The target is a DUF4258 domain-containing protein from the Microgenomates group.

Target sequence: MPRYVYTLHAQLKLKKESAAKLGINKIKIEKIIQYPEALDESEKPVIIAIGKLTETLSLNVPYRKVKDKVRIITFYPARRGRYESKILSGR

Starting antibody Fv, numbered sequentially along each chain: VH: EVQLQQSGAELVRAGSSVKMSCKASGYTFTDKDMNWVKQRPGQGLEWIGYIDTDDGDTKYNEKFKGKTTLTVDKSSSTAYMQLRSLTSEDSAVYFCARMFGRAPLFIFTYWGQGTTLTVSS VL: DIQMTQTTSSLSASLGDRVTISCRASQDIDGSLNWYQQKPDGTVKLLIYYADILRSGVPSRFSGSGSGTDYSLTISNLEQEDIATYFCQQSFSGVATFGGGTKLEIK

This is the structural model for those sequences.
């Protein structure tokens, strides 16, 4: 498994009550990176991984891969389905 | 191709309001937050705030709270910024700038051409 | 609030020179720093994000470096088209803050 490294911003955001209310934790974030429903690769090497958070929300996880490390920059929820229909890698 | 086309220059009297626009094309408008940036001559760039283009939620730089209202029209892929109670301090070029994603990922990947506002007394 | 300082407000150099523009944050921003170029006609472009990631389409003579509070933009082999003002911008704090800019002129 790659080593996951969180920015200070992402670490602080994980401690907020809003993250807990939505079930956002490191396990969820890392699973979304491993098994994303969609990726936004328009600004490589930073990639946004997108996966299910709830029945109505996706979680967007901007990250960067450097050698054997995955650096999580931040995370934010969005409405499900709005992202994957329009963003195509290499367009 | 991604383009942000801003409305034309404005000359307005002090005390009035102005509303300028930023029309987006070349991407799904609701996928990326829209930001606004002020540039006075000789003072550099100053972030005003952002709007979530899907749900309309906003965050403002404290300096611009009460001065600025950000809105969007999803059907026309257009973001708006209204400035009220104009003074000479508001004379500047105003840019819209699209994020790579959403706050707090403040990476402004595309910029509009700017709208020049001149406030006369 | 994080303050971003570009102590050099203007800088003159010759074609072909190597130029370094500095940016300092008032606190550790963990590499969350972007560089923008504003051409004389007012157009603004993203050059570098997250300290050292060169945006696709930006010439390889541009590079970024730094960590903690101290960051720099380097232009090697300066060309006429590089006449511009360069701004740093932090993205660490949940708001965006720009440096004051460094105007680059060719002698």
């Amino acid at each position: 498994m790659p080593r996951y490294v969180y920015t200070l911003h992402a670490q602080l955001k994980l401690k907020k009550e809003s993250a807990a209310k939505l079930g956002i934790n490191k396990i969820k974030i890392e699973k979304i990176i491993q098994y994303p429903e969609a990726l936004d690769e328009s600004e490589k090497p930073v990639i946004i991984a997108i996966g299910k958070l709830t029945e109505t929300l996706s979680l967007n996880v901007p990250y960067r891969k450097v050698k054997d490390k995955v650096r999580i920059i931040t995370f934010y929820p969005a409405r499900r389905g709005r992202y994957e229909s329009k963003i195509l890698s290499g367009r | 191709e991604v383009q942000l086309q801003q409305s034309g220059a404005e000359l307005v009297r002090a005390g009035s309001s102005v509303k300028m626009s930023c029309k987006a094309s070349g991407y799904t408008f609701t996928d990326k937050d829209m930001n606004w940036v002020k540039q006075r001559p000789g003072q550099g760039l100053e972030w005003i705030g952002y709007i979530d283009t899907d749900d309309g939620d906003t965050k403002y730089n404290e300096k611009f709270k009460g001065k600025t209202t950000l809105t969007v029209d999803k059907s026309s892929s257009t973001a708006y910024m209204q400035l009220r109670s104009l003074t000479s301090e508001d004379s500047a070029v105003y840019f819209c700038a699209r994020m790579f994603g959403r706050a707090p990922l403040f990476i402004f990947t595309y910029w509009g051409q700017g709208t020049t506002l001149t406030v006369s007394s | 609030d994080i303050q971003m300082t570009q102590t050099t407000s203007s800088l003159s150099a010759s074609l072909g020179d190597r130029v370094t523009i500095s940016c300092r944050a008032s606190q550790d921003i963990d590499g969350s720093l972007n560089w923008y170029q504003q051409k004389p006609d007012g157009t603004v472009k993203l050059l570098i994000y997250y300290a050292d990631i060169l945006r696709s389409g930006v010439p390889s003579r541009f590079s970024g470096s730094g960590s903690g509070t101290d960051y720099s933009l380097t232009i090697s082999n300066l060309e006429q088209e590089d006449i511009a003002t360069y701004f740093c911008q932090q993205s660490f704090s949940g708001v965006a803050t720009f440096g004051g800019g460094t105007k680059l002129e060719i002698k």

All structures and binding outcomes here are predictions from modelled interfaces, not measurements.

Heavy F100T is predicted to bind better than the starting design: agree or disagree? Disagree; it is predicted to bind worse. In CDR-H3, heavy F100 rests against target E43, V46 and I48. Small, polar threonine probably cannot cover that partly hydrophobic patch, and the variant has no reliable pose. The starting design remains the parent, meaning the best so far.

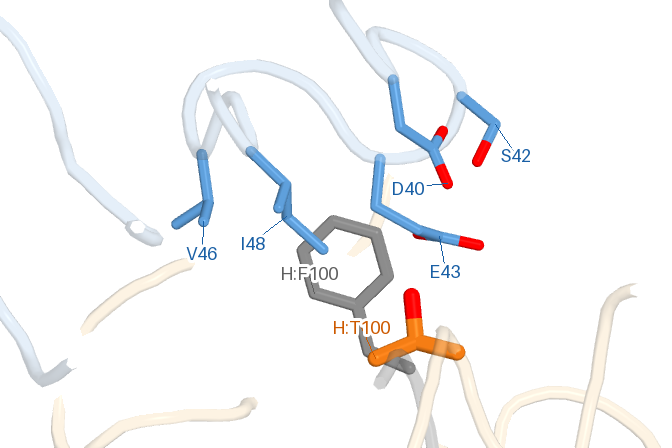
Heavy F100T near target E43, V46 and I48, with the old side chain gray, the new one orange and target residues blue. Here and below, any dashes link polar atoms that lie close in one sampled model; the text follows the consensus of the predictions, so the two can differ.

True or false: heavy T28N + P104G would favor binding in the model. False; predicted binding is about the same. In CDR-H1, heavy N28 lies against target K86, which threonine only grazes, while heavy G104 in CDR-H3 gives up a faint contact with target K13. Neither mutation is kept.

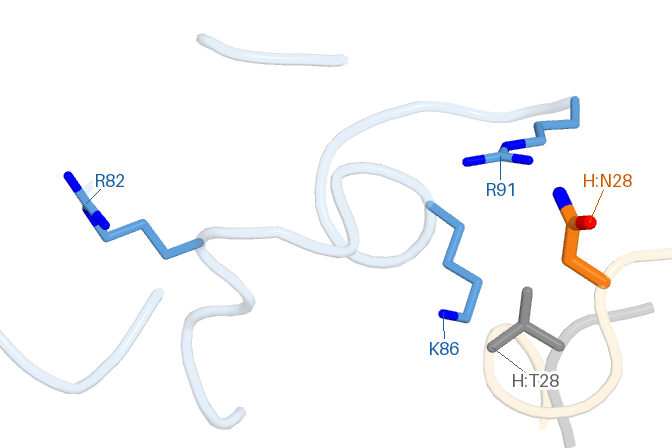
Heavy T28N near target R82, K86 and R91.

Does heavy T28Y + A103P tighten or loosen the modelled complex? It tightens it greatly. The pose shifts, and heavy Y28 lies against target R91. Heavy P103 brushes target Y76 and A78, where alanine brushes only Y76. Target D40 gains packing from heavy F100 and a hydrogen bond from the heavy G101 backbone. Proline may stiffen CDR-H3 in a useful shape, though this step cannot separate the mutations. The pair becomes the parent.

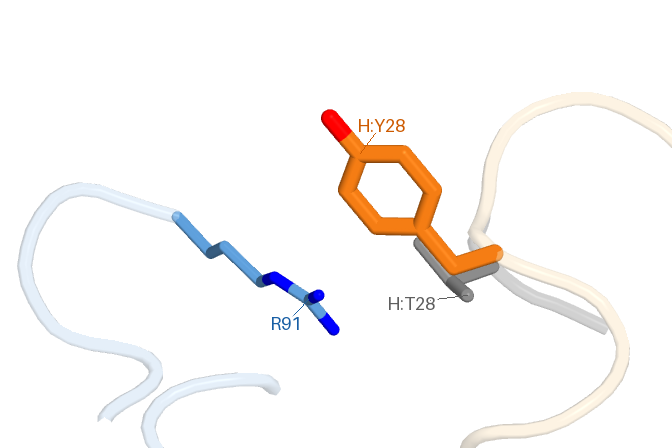
Heavy T28Y near target R91, with the old binder laid onto the new pose.

Is heavy R102K predicted to bind worse? Yes, far worse. This CDR-H3 arginine packs against target A78 and Y83 and forms a salt bridge with E84. Lysine keeps Y83 but loses the bridge and sits near the positive target R82 and K86. The heavy G101 bond to target D40 also goes. Charge alone seems unable to replace arginine's reach and flat tip, so the parent stays.

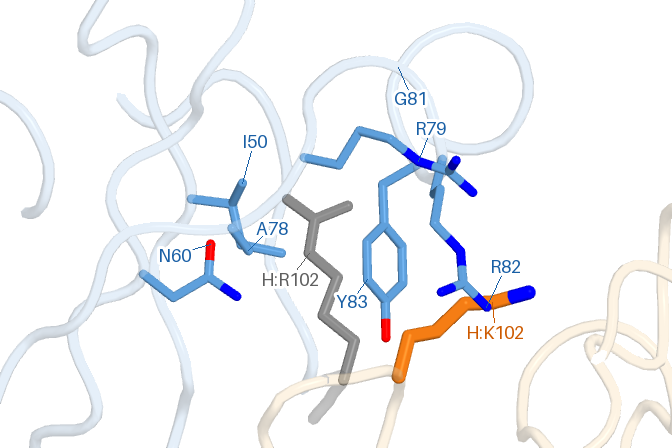
Heavy R102K near target A78, R82 and Y83.

Is heavy Y28T expected to increase affinity? No; little change is expected. Restoring threonine removes the packing against target R91, which therefore seems dispensable. This points to heavy A103P as the source of the earlier gain. The parent keeps heavy Y28.

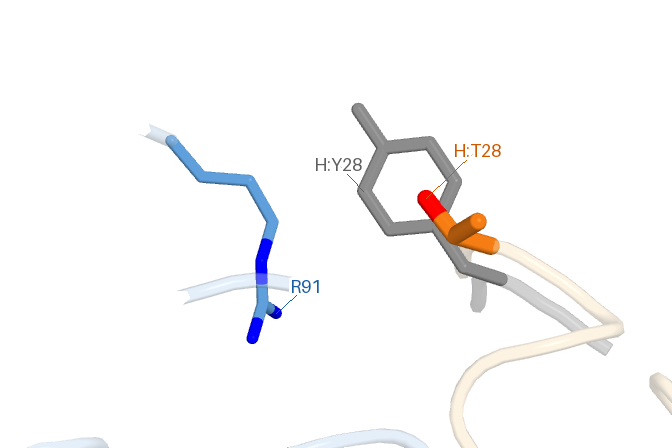
Heavy Y28T near target R91.

Is predicted binding preserved with heavy G101Y + light G31D? No, it is greatly reduced. In the parent, the heavy G101 backbone bonds to target D40, and light G31 in CDR-L1 grazes target H9. The variant finds no dependable pose. Either glycine may provide room or flexibility that a larger residue denies, and both stay.

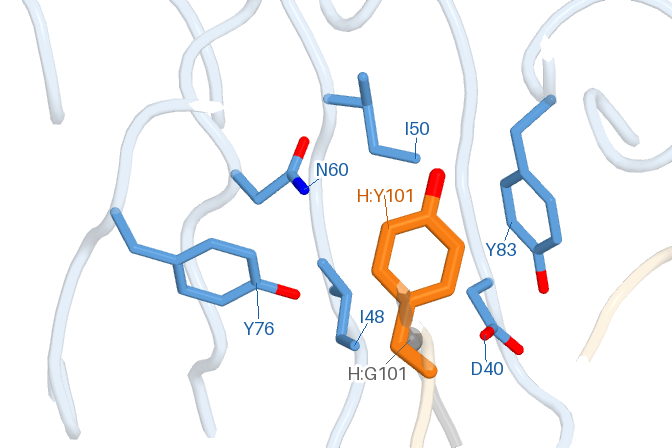
Heavy G101Y near target D40, I48 and Y76.

Heavy F100W is a better predicted binder than the parent: agree or disagree? Disagree; it is predicted to be worse. Tryptophan still covers target E43, V46 and I48 but loses D40. The heavy G101 bond to target D40 goes too, as does packing of heavy P104 on target Y76 and light Y49 on target V46. The larger ring probably displaces its neighbors, and it is not kept.

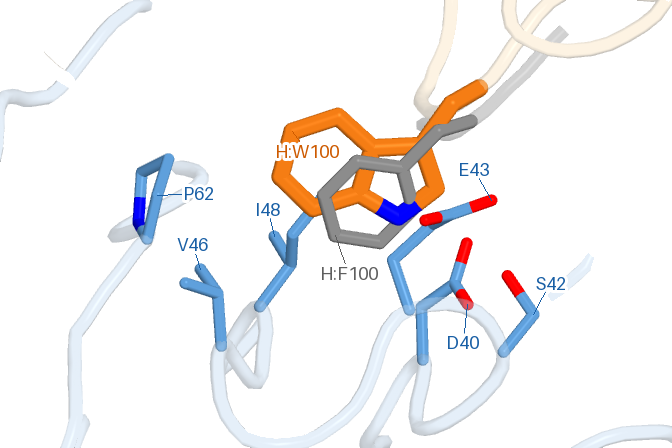
Heavy F100W near target D40, E43, V46 and I48.

True or false: heavy D33V would favor binding in the model. True; predicted binding improves. This CDR-H1 aspartate forms a salt bridge with target R82 and a hydrogen bond with Y83, whereas valine makes no lasting contact. Heavy D52 and R102 also lose salt bridges, to target R82 and E84 respectively, while heavy Y27 gains packing on target G90 and heavy D57 on target R79. The contacts do not clearly explain the gain, though removing a partly buried charge might help. The variant becomes the parent.

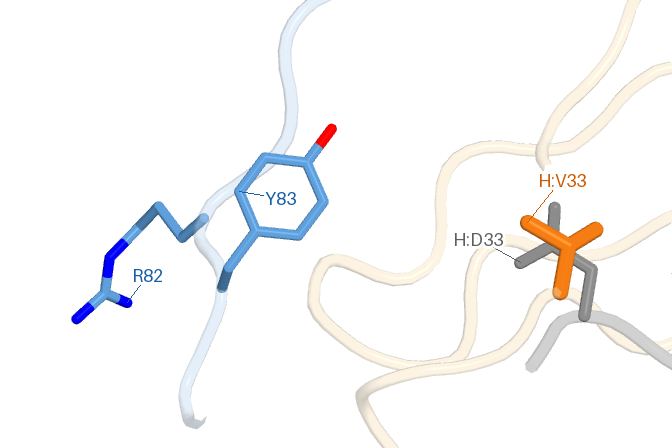
Heavy D33V near target R82 and Y83.

Does light Y50G tighten or loosen the modelled complex? It loosens it greatly. This CDR-L2 tyrosine lies against target P62, I73 and T74, which glycine has no side chain to cover. The pose shifts, and heavy D52 and D55 lose their salt bridges to target R79. The ring appears to steady the whole interface, and it stays.

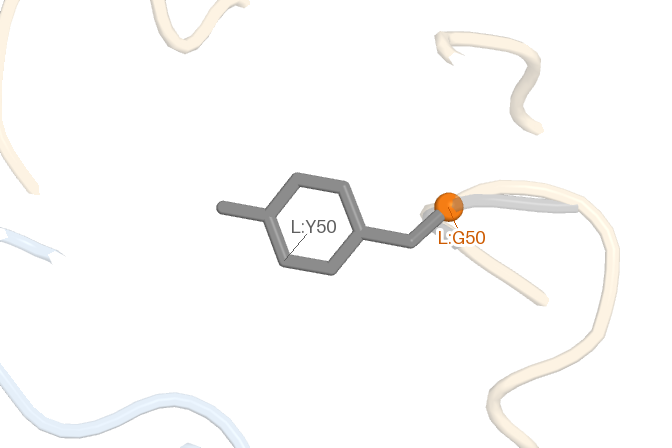
Light Y50G, with the old binder laid onto the new pose.

Is heavy Y28T + L105I predicted to bind worse? Yes, worse. Heavy T28 drops a faint contact with target R91, while heavy I105 in CDR-H3 packs on target Y76 as leucine does. The pose shifts, and heavy Y27 and D31 leave target G90 and L88. Since heavy Y28T is neutral in an earlier parent, isoleucine's branching is the likelier cause, though it is not tested alone. Neither is kept.

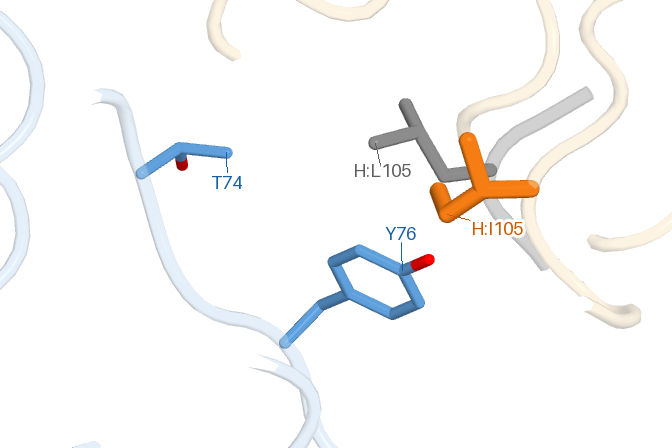
Heavy L105I near target T74 and Y76.

Is heavy F100L expected to increase affinity? No; a large decrease is expected. Leucine retains target E43 and I48 but misses D40 and V46, and heavy P104 loses target A78. Hydrophobicity without the broad, flat ring seems insufficient, so phenylalanine stays.

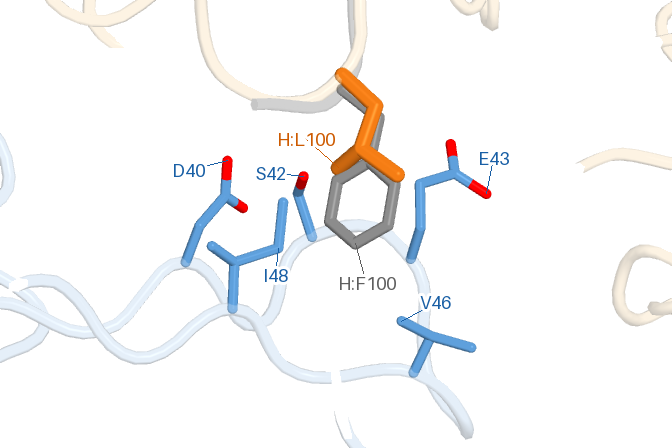
Heavy F100L near target D40, E43, V46 and I48.

Is predicted binding preserved with heavy Y27L + P103H? No, it falls sharply. The parent's heavy Y27 in CDR-H1 rests on target G90, and heavy P103 skims target Y76 and A78. The variant has no trustworthy pose and is dropped. Losing proline's rigidity could be responsible, but so could losing the tyrosine ring.

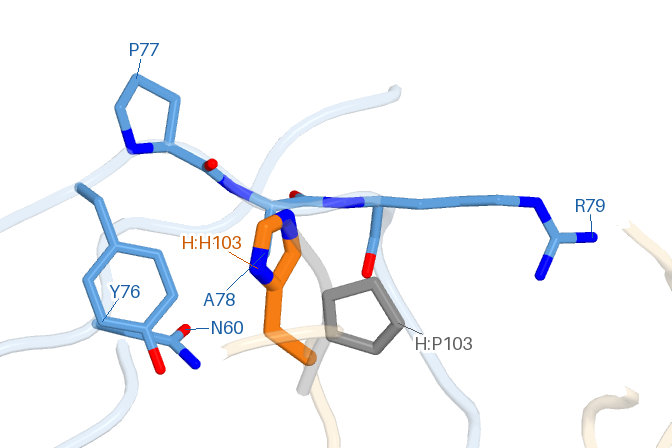
Heavy P103H near target Y76 and A78, with the variant laid onto the parent's pose.

Heavy Y27H + R102P is a better predicted binder than the parent: agree or disagree? Disagree; it is predicted to be far worse. Heavy H27 loses target G90. Heavy P102 lies against target I50 and N60, giving up arginine's packing on target Y83 and backbone bond to Y76; proline has no amide hydrogen to donate. The pose shifts, and heavy D52 and D55 release target R79. Either mutation may contribute, and neither is kept.

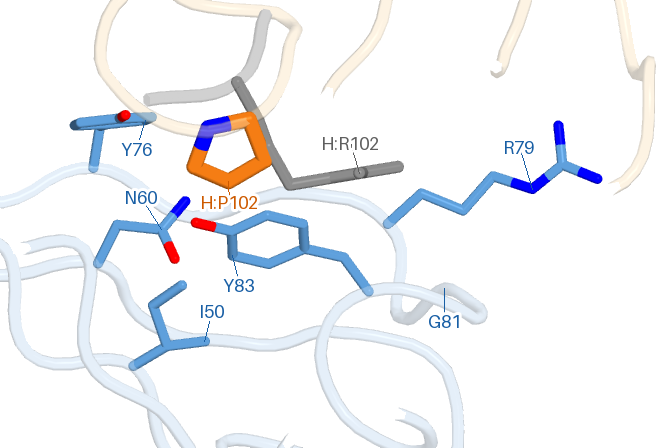
Heavy R102P near target I50, N60, Y76 and Y83.

True or false: heavy G26S would favor binding in the model. False; predicted binding is essentially unaffected. Both residues only brush target G90 and R91, so this edge of CDR-H1 seems to have room for a small side chain without rewarding it. The parent stays.

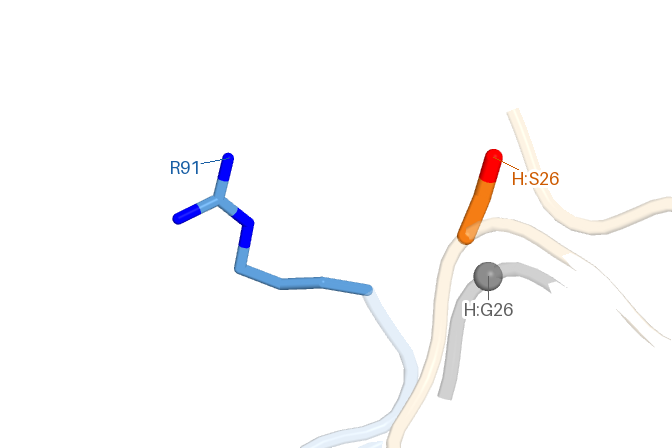
Heavy G26S near target R91.

Does heavy Y27D + light S56E tighten or loosen the modelled complex? It loosens it greatly. Heavy D27 loses target G90, and heavy D57 no longer packs on target R79. Light E56 in CDR-L2 grazes target K44, as serine does, and also P45, but forms no salt bridge. Lost aromatic packing is a plausible cause, though the mutations are not separated. Both are dropped.

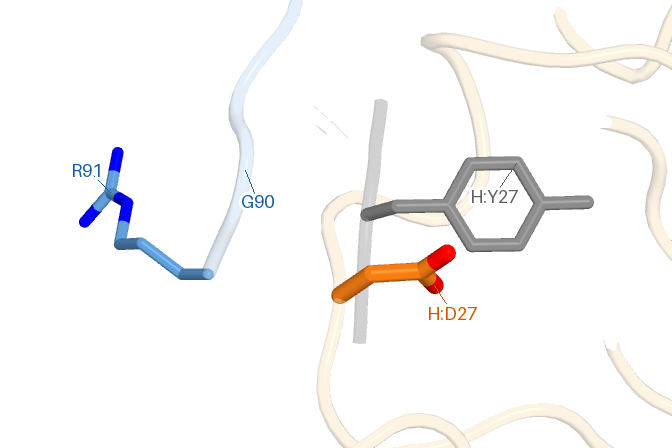
Heavy Y27D near target G90 and R91.

Is heavy F100R predicted to bind worse? Yes, far worse. Arginine forms a salt bridge with target D40 and hydrogen bonds to the backbone of D40, E43 and V46. However, it no longer packs on target D40 or V46, the pose shifts, and heavy K32 loses its own bridge to D40. The new polar bonds apparently cannot replace the ring's fit, so phenylalanine stays.

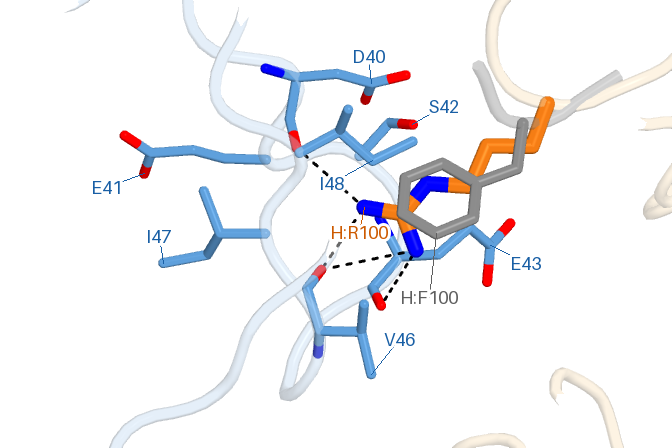
Heavy F100R near target D40, E43, V46 and I48.

Is heavy D55N expected to increase affinity? No; a decrease is expected. This CDR-H2 aspartate forms a salt bridge with target R79, while similarly sized but neutral asparagine makes no stable contact. Heavy D52 also loses its bridge to R79, and heavy D57 its packing there, suggesting that these acids work together. The parent stays.

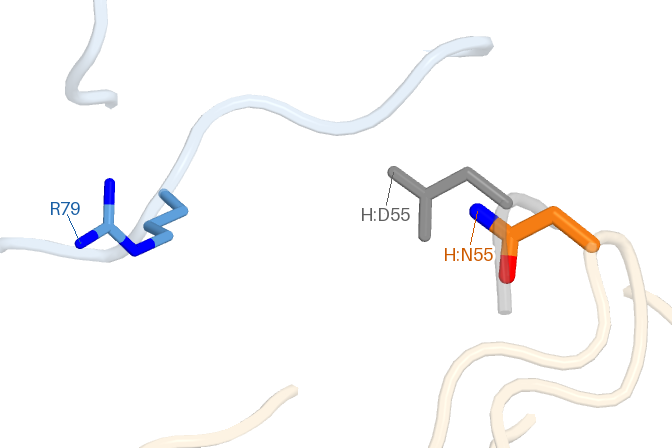
Heavy D55N near target R79.

The best design carries heavy T28Y + D33V + A103P and is predicted to bind far better than the start, with a confidently modelled interface.

Final sequence: VH: EVQLQQSGAELVRAGSSVKMSCKASGYYFTDKVMNWVKQRPGQGLEWIGYIDTDDGDTKYNEKFKGKTTLTVDKSSSTAYMQLRSLTSEDSAVYFCARMFGRPPLFIFTYWGQGTTLTVSS VL: DIQMTQTTSSLSASLGDRVTISCRASQDIDGSLNWYQQKPDGTVKLLIYYADILRSGVPSRFSGSGSGTDYSLTISNLEQEDIATYFCQQSFSGVATFGGGTKLEIK

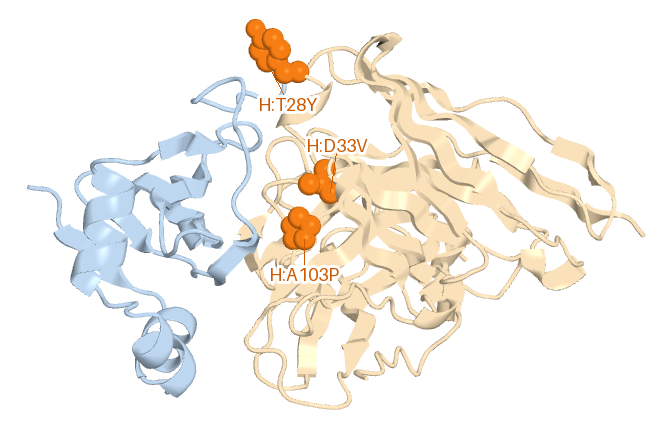
The final complex, with the target pale blue, the binder pale orange and side chains that differ from the start as orange spheres.

Against this target, the predictions favor two well-fitted aromatic rings: heavy F100 across target D40, E43, V46 and I48, and light Y50 against target P62, I73 and T74. They also favor acidic heavy D52, D55 and D57 around target R79, but valine over aspartate at heavy 33. CDR-H3 does best with proline at heavy 103 and arginine at heavy 102, and probably with heavy G101 bonding to target D40 and heavy L105 against target Y76. Heavy Y27 looks worth keeping, although it is only changed alongside other residues, while heavy 26 and 28 tolerate the swaps tried.

The predictions argue against replacing heavy F100 with a smaller, larger or charged side chain, stripping the light Y50 ring, neutralizing heavy D55 or treating lysine as equivalent to heavy R102. Added salt bridges are not favored when they cost packing and disturb the pose.